# Reading a nanobody interface, substitution by substitution

Our target was an LYR motif-containing protein from a flowering plant (Magnoliopsida), and our binder was a nanobody.

Target sequence: MAKGSGLIWATAEDLARNRPVVLSLYRQILRALNSPELPLGHAARLAKKAECRAIFIFGAEERSLHNIRDLVEAARHTLGLLNRGRLP

Starting nanobody: QVQLVETGGGLVQPGGSLRLSCTASGFLFRIYAMNWVRQAPGKGLEWLSGISEWTGSTYYADSVKGRFTISRDNAKNTLYLQMNSLQPDDTAVYFCAKSNHLLGQLVPMLDGDYYWGQGTQVTVSS

The two are predicted to dock like this:
Amino acid sequence: MAKGSGLIWATAEDLARNRPVVLSLYRQILRALNSPELPLGHAARLAKKAECRAIFIFGAEERSLHNIRDLVEAARHTLGLLNRGRLP
Amino acid sequence: QVQLVETGGGLVQPGGSLRLSCTASGFLFRIYAMNWVRQAPGKGLEWLSGISEWTGSTYYADSVKGRFTISRDNAKNTLYLQMNSLQPDDTAVYFCAKSNHLLGQLVPMLDGDYYWGQGTQVTVSS
């Protein structure tokens, strides 16, 4: 539930519940960036993977429930676009 | 909740410079690619520039490459556009845009999953 002044902080249980979801989305996005349906050359694919890693490393430090949900939903949207052969 | 507020527009003479700012709130700014777009009178939206979330890689439309520079300050939740060598056909309302997805640097569809500010007017005339 809510902790502190106006923010809703994730509990240890919230973080544990979200971790496998976040890791699954991360891995799926990295794999999807290899799809031949994407109009990306090899160097561009490597750059997008590096950006993805940086985003998820930074996002792993997030403790606001709102921001964690925002990251998860943004990751799901991104995966959906990639799986349809579209760039984000 | 999501708010994007553009400032820094104004009236300038041809060849002049302006620096636009976009202050963001209500979301985790640093994980999103951010973009500038503009709308000239009687025209559709034109994508100008994008900047990636983590690495700071920048991208430009050919019409502005070399004259405009996009940057961001993640500590201040602020996106910038430095515009040099302004010409009359740069006259437009300038908007910053945030997508609902990650890894994006371009805004090929400017409806649906994007958030926009109110815009700031840039007028270039003698």
């Amino acid at each position: 539930m809510a902790k502190g002044s106006g923010l809703i902080w994730a509990t240890a249980e919230d973080l544990a519940r979200n971790r496998p979801v976040v890791l699954s989305l991360y891995r799926q996005i990295l794999r999807a960036l290899n799809s031949p349906e994407l109009p990306l050359g090899h160097a561009a694919r490597l750059a997008k993977k590096a950006e993805c890693r940086a985003i998820f490393i930074f996002g792993a430090e997030e403790r606001s429930l709102h921001n964690i949900r925002d990251l998860v939903e943004a990751a799901r949207h991104t995966l959906g676009l990639l799986n349809r052969g579209r760039l984000p | 909740q999501v708010q994007l507020v553009e400032t820094g527009g104004g009236l300038v003479q041809p060849g002049g410079s302006l620096r636009l700012s976009c202050t963001a709130s209500g979301f985790l700014f640093r994980i999103y690619a951010m973009n500038w777009v503009r709308q000239a009178p009687g025209k559709g939206l034109e994508w100008l520039s994008g900047i990636s979330e983590w690495t700071g890689s920048t991208y430009y439309a050919d019409s502005v490459k070399g004259r405009f520079t996009i940057s961001r300050d993640n500590a201040k939740n602020t996106l910038y556009l430095q515009m040099n060598s302004l010409q009359p056909d740069d006259t437009a309302v300038y908007f910053c845009a945030k997508s609902n997805h990650l890894l994006g640097q371009l805004v090929p569809m400017l409806d649906g999953d994007y958030y926009w500010g109110q815009g700031t007017q840039v007028t270039v005339s003698s």

Let's begin with the site, a largely helical surface where the target's hydrophobic Ile55, Phe58, Leu71 and Ala74 lay alongside its acidic Glu51 and Asp70. All three nanobody loops reached it, with CDR3 extending to the target's last residue, Pro88.

Every structure and binding change here came from a computational prediction, not from an experiment. Residues are numbered sequentially along each chain, without an antibody scheme, and each variant was compared with the parent, the best design up to that point.

## 1. S52F/L102D

S52F/L102D ranked far lower than the parent. The binder's Ser52 had only grazed target Glu51, but its Leu102 had nestled among the target's Ile55, Phe56, Ala74, Ala75 and Thr78. No reliable pose emerged. Burying a carboxylate in that mostly nonpolar pocket was probably costly, although the bulky phenylalanine may have contributed.

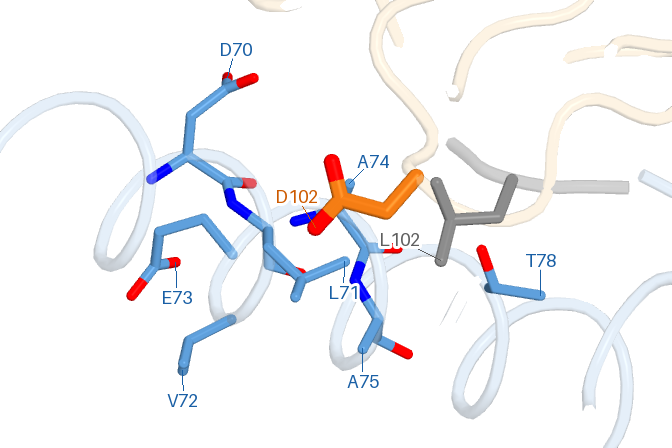
L102D, overlaid on the parent's pose near target Leu71, Ala74, Ala75 and Thr78, with the old side chain gray, the new one orange and target residues blue. Only one of the repeated predictions is pictured each time, with dashes for its possible hydrogen bonds; only those that persist from model to model count as bonds in the text.

## 2. M109Y

M109Y left the ranking about level, so the parent stayed. This CDR3 position only brushed target Arg86, whether it held methionine or tyrosine, which suggested that it had little part in the interface.

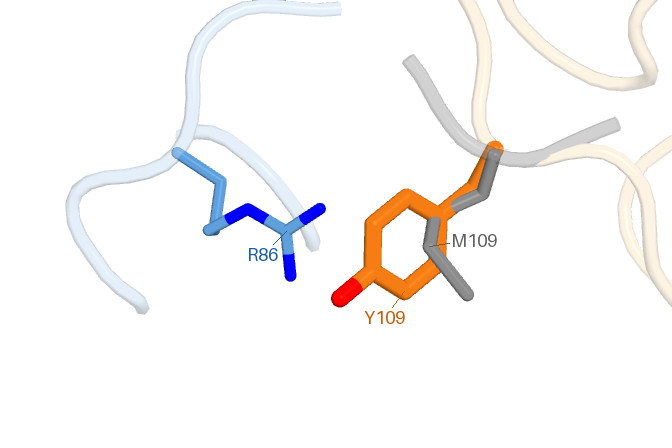
M109Y beside target Arg86.

## 3. E53S/L103F

E53S/L103F also made little predicted difference and was not kept. In CDR2, serine removed a negative charge near target Glu51 but gave up packing against target Ile55. In CDR3, phenylalanine kept leucine's neighbors and reached target Ile29, while the backbone hydrogen bond to target Lys48 disappeared. Elsewhere, new hydrogen bonds formed to the target's His77 and Pro88. Gains and losses may have cancelled.

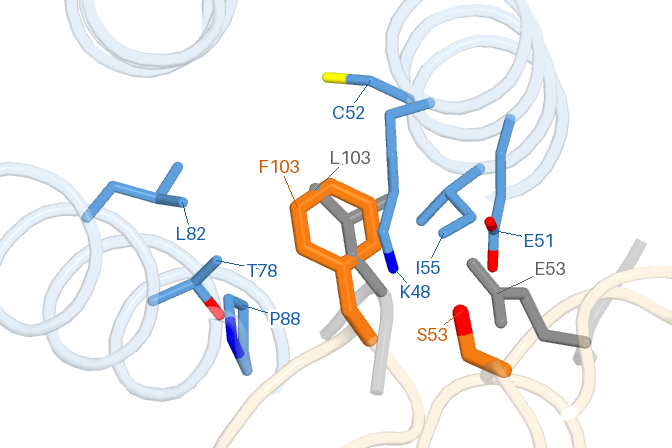
E53S/L103F among target Lys48, Glu51, Cys52, Ile55 and Pro88.

## 4. I31W/Y32F

Turning to CDR1, I31W/Y32F ranked alongside the parent and did not replace it. Tryptophan kept isoleucine's contacts with target Ile55, Phe58 and Leu71, and added Gly59. Phenylalanine still rested on target Ala74 but, lacking tyrosine's hydroxyl, lost the hydrogen bond to target Asp70. Notice that extra packing brought no net benefit.

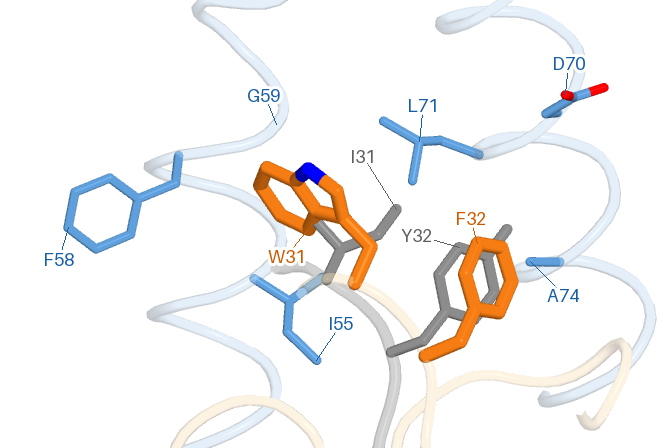
I31W/Y32F with target Ile55, Phe58, Gly59, Asp70 and Ala74.

## 5. R30Y/G104N

R30Y/G104N was predicted to diminish binding. The binder's Arg30 had leaned on target Phe58, and its Gly104 had lightly touched target Pro88. Glycine allows tight turns and takes little room, so replacing it might have strained CDR3. Without a trustworthy pose, however, we could not assign the loss to either substitution.

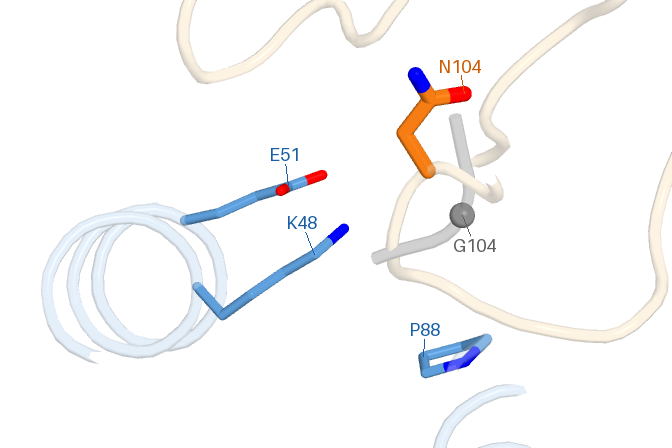
G104N near target Lys48, Glu51 and Pro88.

## 6. L102W

On its own, L102W ranked lower. Leucine had fitted against the target's small Ala74 and Ala75 while its backbone hydrogen-bonded to target Thr78. The tryptophan variant could not be placed with confidence. The likely lesson was that being hydrophobic did not suffice, because this pocket also limited size and shape.

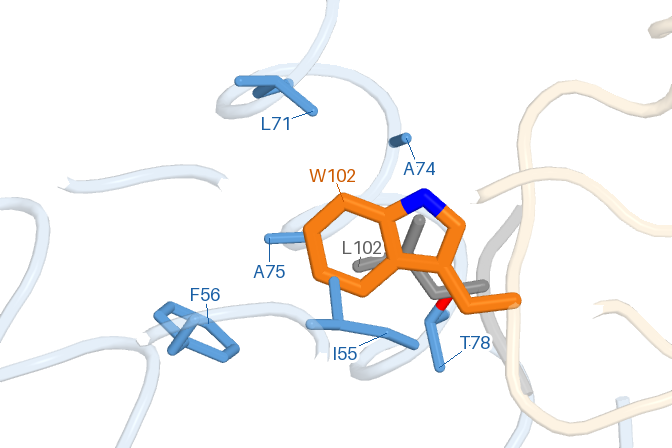
L102W among target Ile55, Phe56, Ala74, Ala75 and Thr78.

## 7. Y32F/L103K

With Y32F/L103K, predicted binding diminished sharply, and no dependable pose remained. The binder's Tyr32 had hydrogen-bonded to target Asp70, and its Leu103 had lain against target Glu51, Cys52, Thr78 and Pro88. Since variant 4 had tolerated Y32F, suspicion fell on the lysine, which would have brought a positive charge into a packed spot near target Lys48.

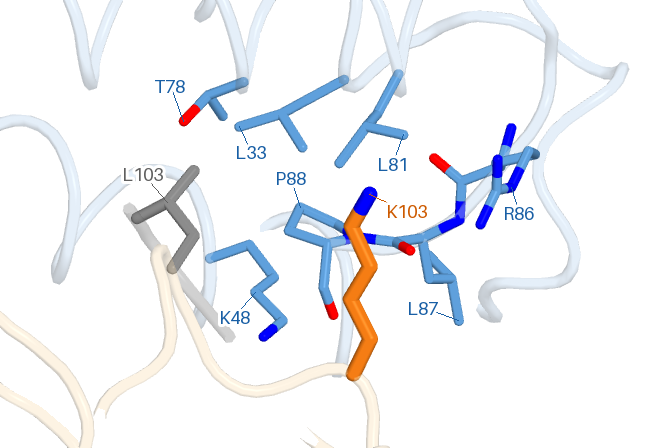
L103K, overlaid on the parent's pose, with target Leu33, Lys48, Thr78 and Pro88.

## 8. L102Q

L102Q ranked below the parent. Glutamine is roughly leucine's size, but its amide needs hydrogen-bond partners that the target's Ile55, Phe56 and alanine side chains could not offer. The pose was uncertain, yet taken with the aspartate and tryptophan variants, this result pointed to a pocket suited to a medium-sized nonpolar residue.

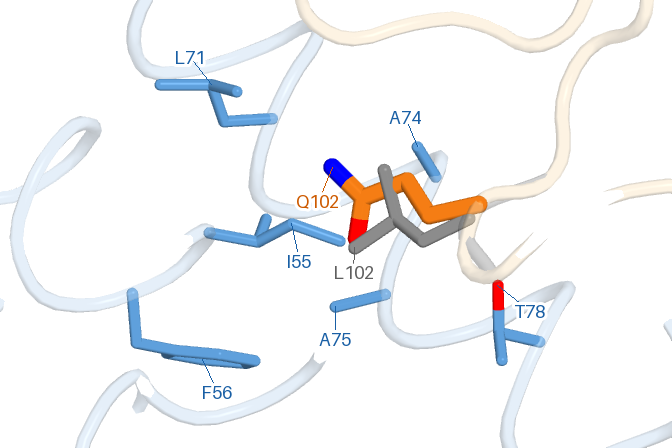
L102Q among target Ile55, Phe56, Ala74, Ala75 and Thr78.

## 9. L28H/I31W/H101Y/L103Y

Together, L28H/I31W/H101Y/L103Y ranked far lower. In the parent, binder Leu28 had touched target Asn67, binder Ile31 had met the patch around target Phe58, and binder His101 and Leu103 had both contacted target Thr78 and Pro88. Enlarging both CDR3 residues may have crowded that shared surface, but with four substitutions and no convincing pose, the cause stayed open.

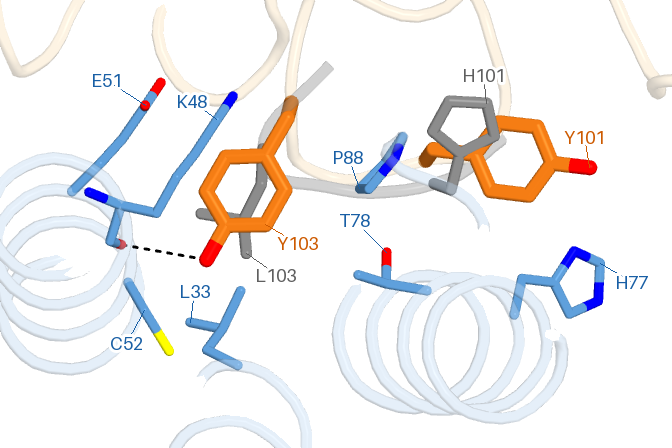
H101Y/L103Y with target Lys48, Glu51, His77, Thr78 and Pro88.

## 10. Y32F/D113P

Predicted binding held steady with Y32F/D113P, and the parent was retained. The binder's Phe32 again kept target Ala74 and let go of target Asp70, while proline ended a faint contact with target His77. Twice now, the tyrosine's hydrogen bond had looked dispensable.

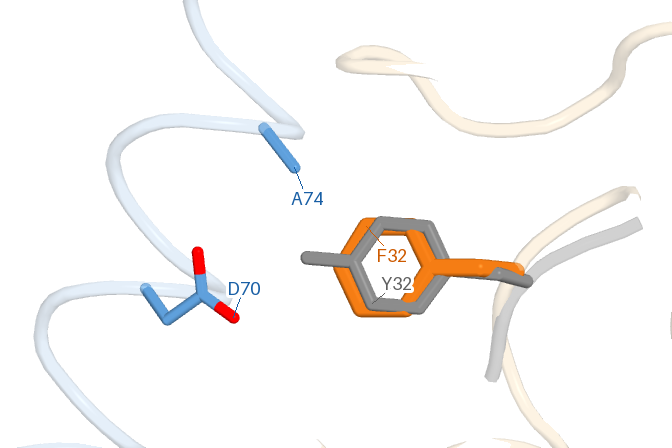
Y32F beside target Asp70 and Ala74.

## 11. R30T

R30T ranked about the same and was left behind. Arginine's long side chain had rested on target Phe58, which the shorter threonine scarcely reached. That contact apparently counted for little, so its loss alone seemed a poor explanation for variant 5.

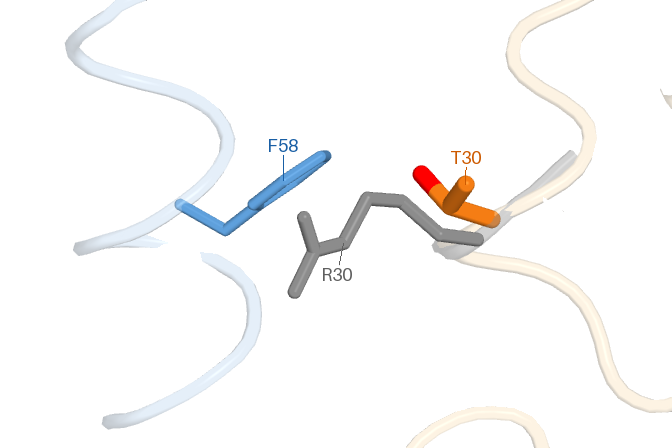
R30T beside target Phe58.

## 12. W54F/S57V

In CDR2, W54F/S57V ranked higher and became the parent. Tryptophan had covered target Ala54 and Phe58; phenylalanine kept both and added target Ile55, although binder Ile31 slipped off target Leu71. The smaller ring may have seated better against the helix. Binder position 57 made no lasting contact before or after, but an indirect effect of valine remained possible.

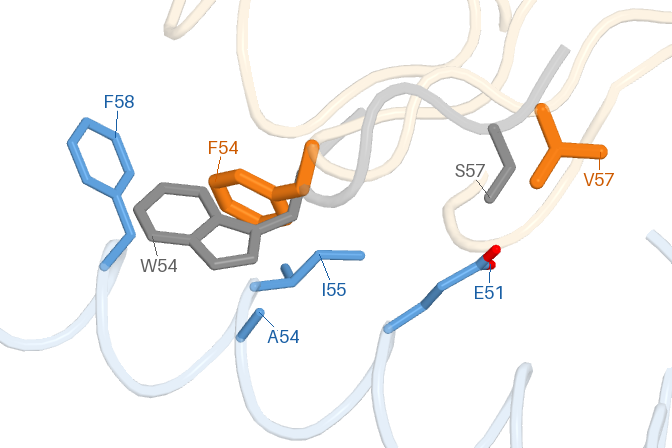
W54F/S57V with target Glu51, Ala54, Ile55 and Phe58.

## 13. E53S

E53S, now by itself, was predicted to boost binding greatly and was carried forward. The binder's glutamate had pressed against target Ile55 and Glu51, placing two negative charges together. Serine instead hydrogen-bonded to that Glu51 through both side chain and backbone, plausibly turning repulsion into attraction. Binder Thr55 also settled against it, while binder Ile31 regained target Leu71 and binder Leu28 gained a backbone hydrogen bond to target Asp70.

Recall that variant 3 had included this substitution without benefit. There, serine had hardly reached the target, so either the accompanying L103F or the earlier CDR2 sequence may have masked its value.

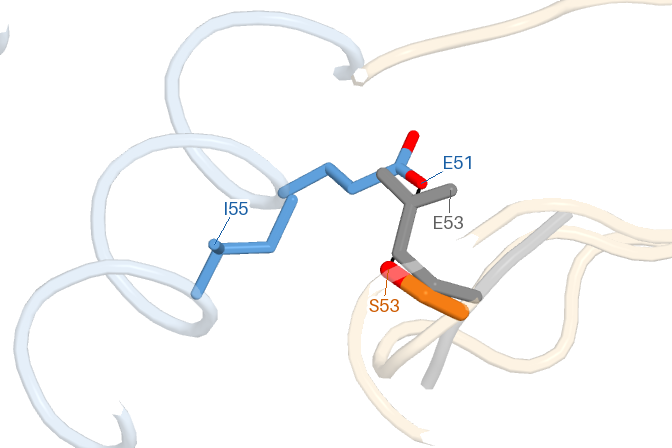
E53S beside target Glu51 and Ile55.

## 14. N100T

N100T ranked lower than this new parent. In CDR3, asparagine had packed against target His77, whereas threonine hydrogen-bonded to it. Meanwhile, binder Leu103 lost a contact it had by then acquired with target Leu33. Perhaps the branched side chain shifted the loop, costing more than the hydrogen bond returned.

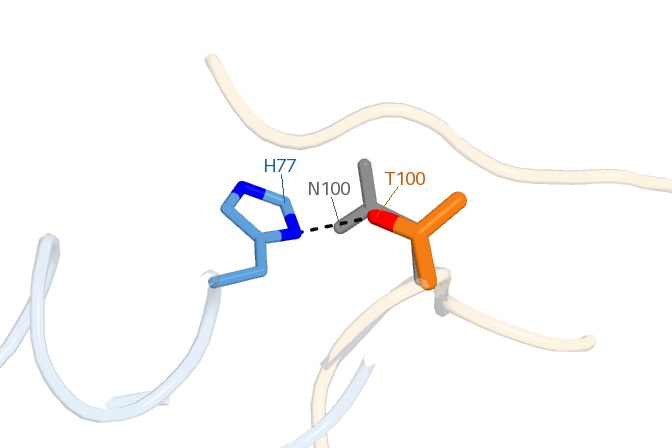
N100T beside target His77.

## 15. A33V/S52T/T55V/Q105I

A33V/S52T/T55V/Q105I ranked higher, and all four substitutions passed into the parent. Binder Thr52 packed against target Glu51, which serine had merely skimmed. Binder Val55 added contact with target Ala50 and a backbone hydrogen bond to Glu51, and binder Phe54 also closed onto that glutamate.

There were losses too: binder Ser53 gave up its side-chain hydrogen bond, and target Pro88 lost both its backbone hydrogen bond with binder residue 105 and its packing with binder Leu103. Binder position 33 stayed out of contact. A snugger CDR2 was a reasonable explanation, though no single substitution could take the credit.

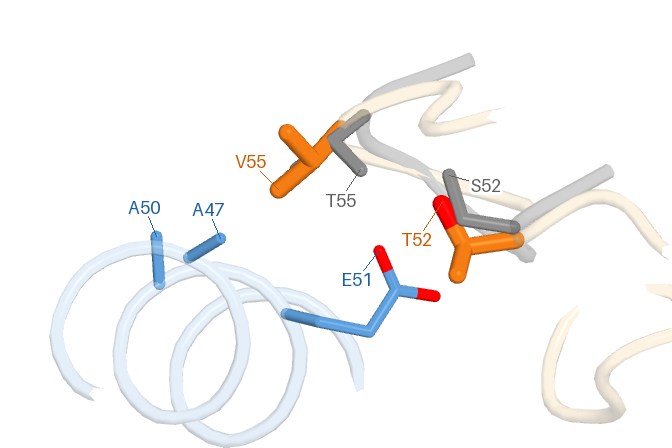
S52T/T55V with target Ala47, Ala50 and Glu51.

## 16. L28K/I31R/L110E/D111Q

L28K/I31R/L110E/D111Q was predicted to diminish binding severely, and it yielded no credible pose. The binder's Leu28 and Ile31 had both lain on target Phe58, with Ile31 also covering target Ile55 and Leu71. Long, charged side chains probably suited that oily patch poorly. Binder positions 110 and 111 had made no stable target contact, although changing them could have disturbed CDR3.

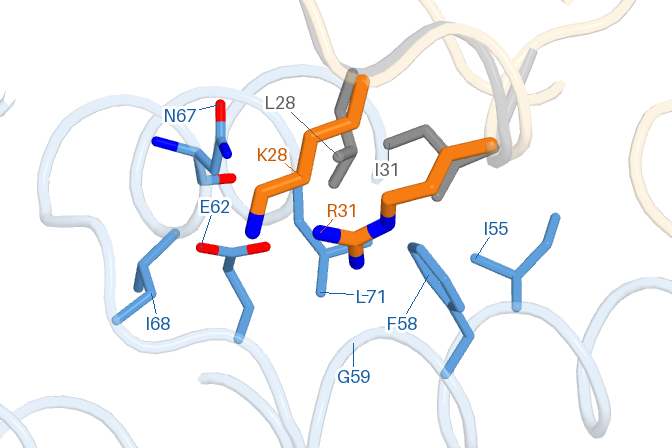
L28K/I31R, overlaid on the parent's pose, with target Ile55, Phe58, Asn67 and Leu71.

## What this target asked of a binder

The best design overall was variant 15, which carried A33V/S52T/E53S/W54F/T55V/S57V/Q105I and ranked far higher than the start.

Final nanobody: QVQLVETGGGLVQPGGSLRLSCTASGFLFRIYVMNWVRQAPGKGLEWLSGITSFVGVTYYADSVKGRFTISRDNAKNTLYLQMNSLQPDDTAVYFCAKSNHLLGILVPMLDGDYYWGQGTQVTVSS

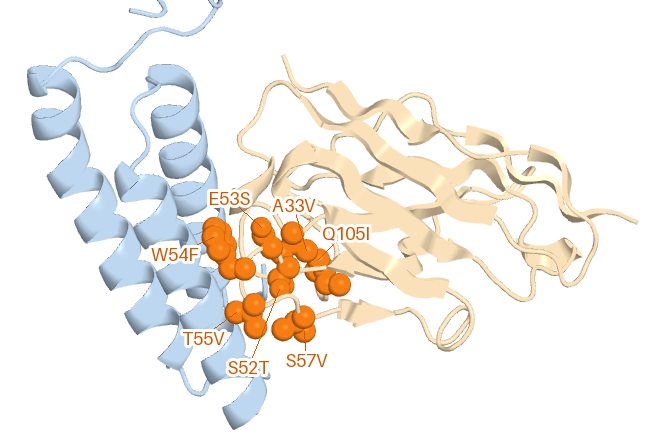
The final complex, with the target pale blue, the binder pale orange and side chains that differ from the start as orange spheres.

So what should we take away? In CDR3, the predictions favored keeping Leu102 in the pocket by target Ile55, Ala74 and Ala75, with a nonpolar residue at binder position 103 and the binder's Asn100 and His101 against target His77. In CDR1, they favored hydrophobic residues at 28 and 31 near target Phe58, and accepted either tyrosine or phenylalanine at binder position 32.

The gains all involved CDR2. There the predictions favored small, uncharged residues at 52, 53 and 55, surrounding target Glu51 with packing and backbone hydrogen bonds, together with phenylalanine at binder position 54.

They disfavored an acid facing target Glu51, a polar or oversized residue at binder position 102 and, less certainly, charges at binder positions 28, 31 and 103. An added contact or hydrogen bond was no guarantee of a higher rank, and the designs that fared best matched each side chain's size and polarity to its surroundings.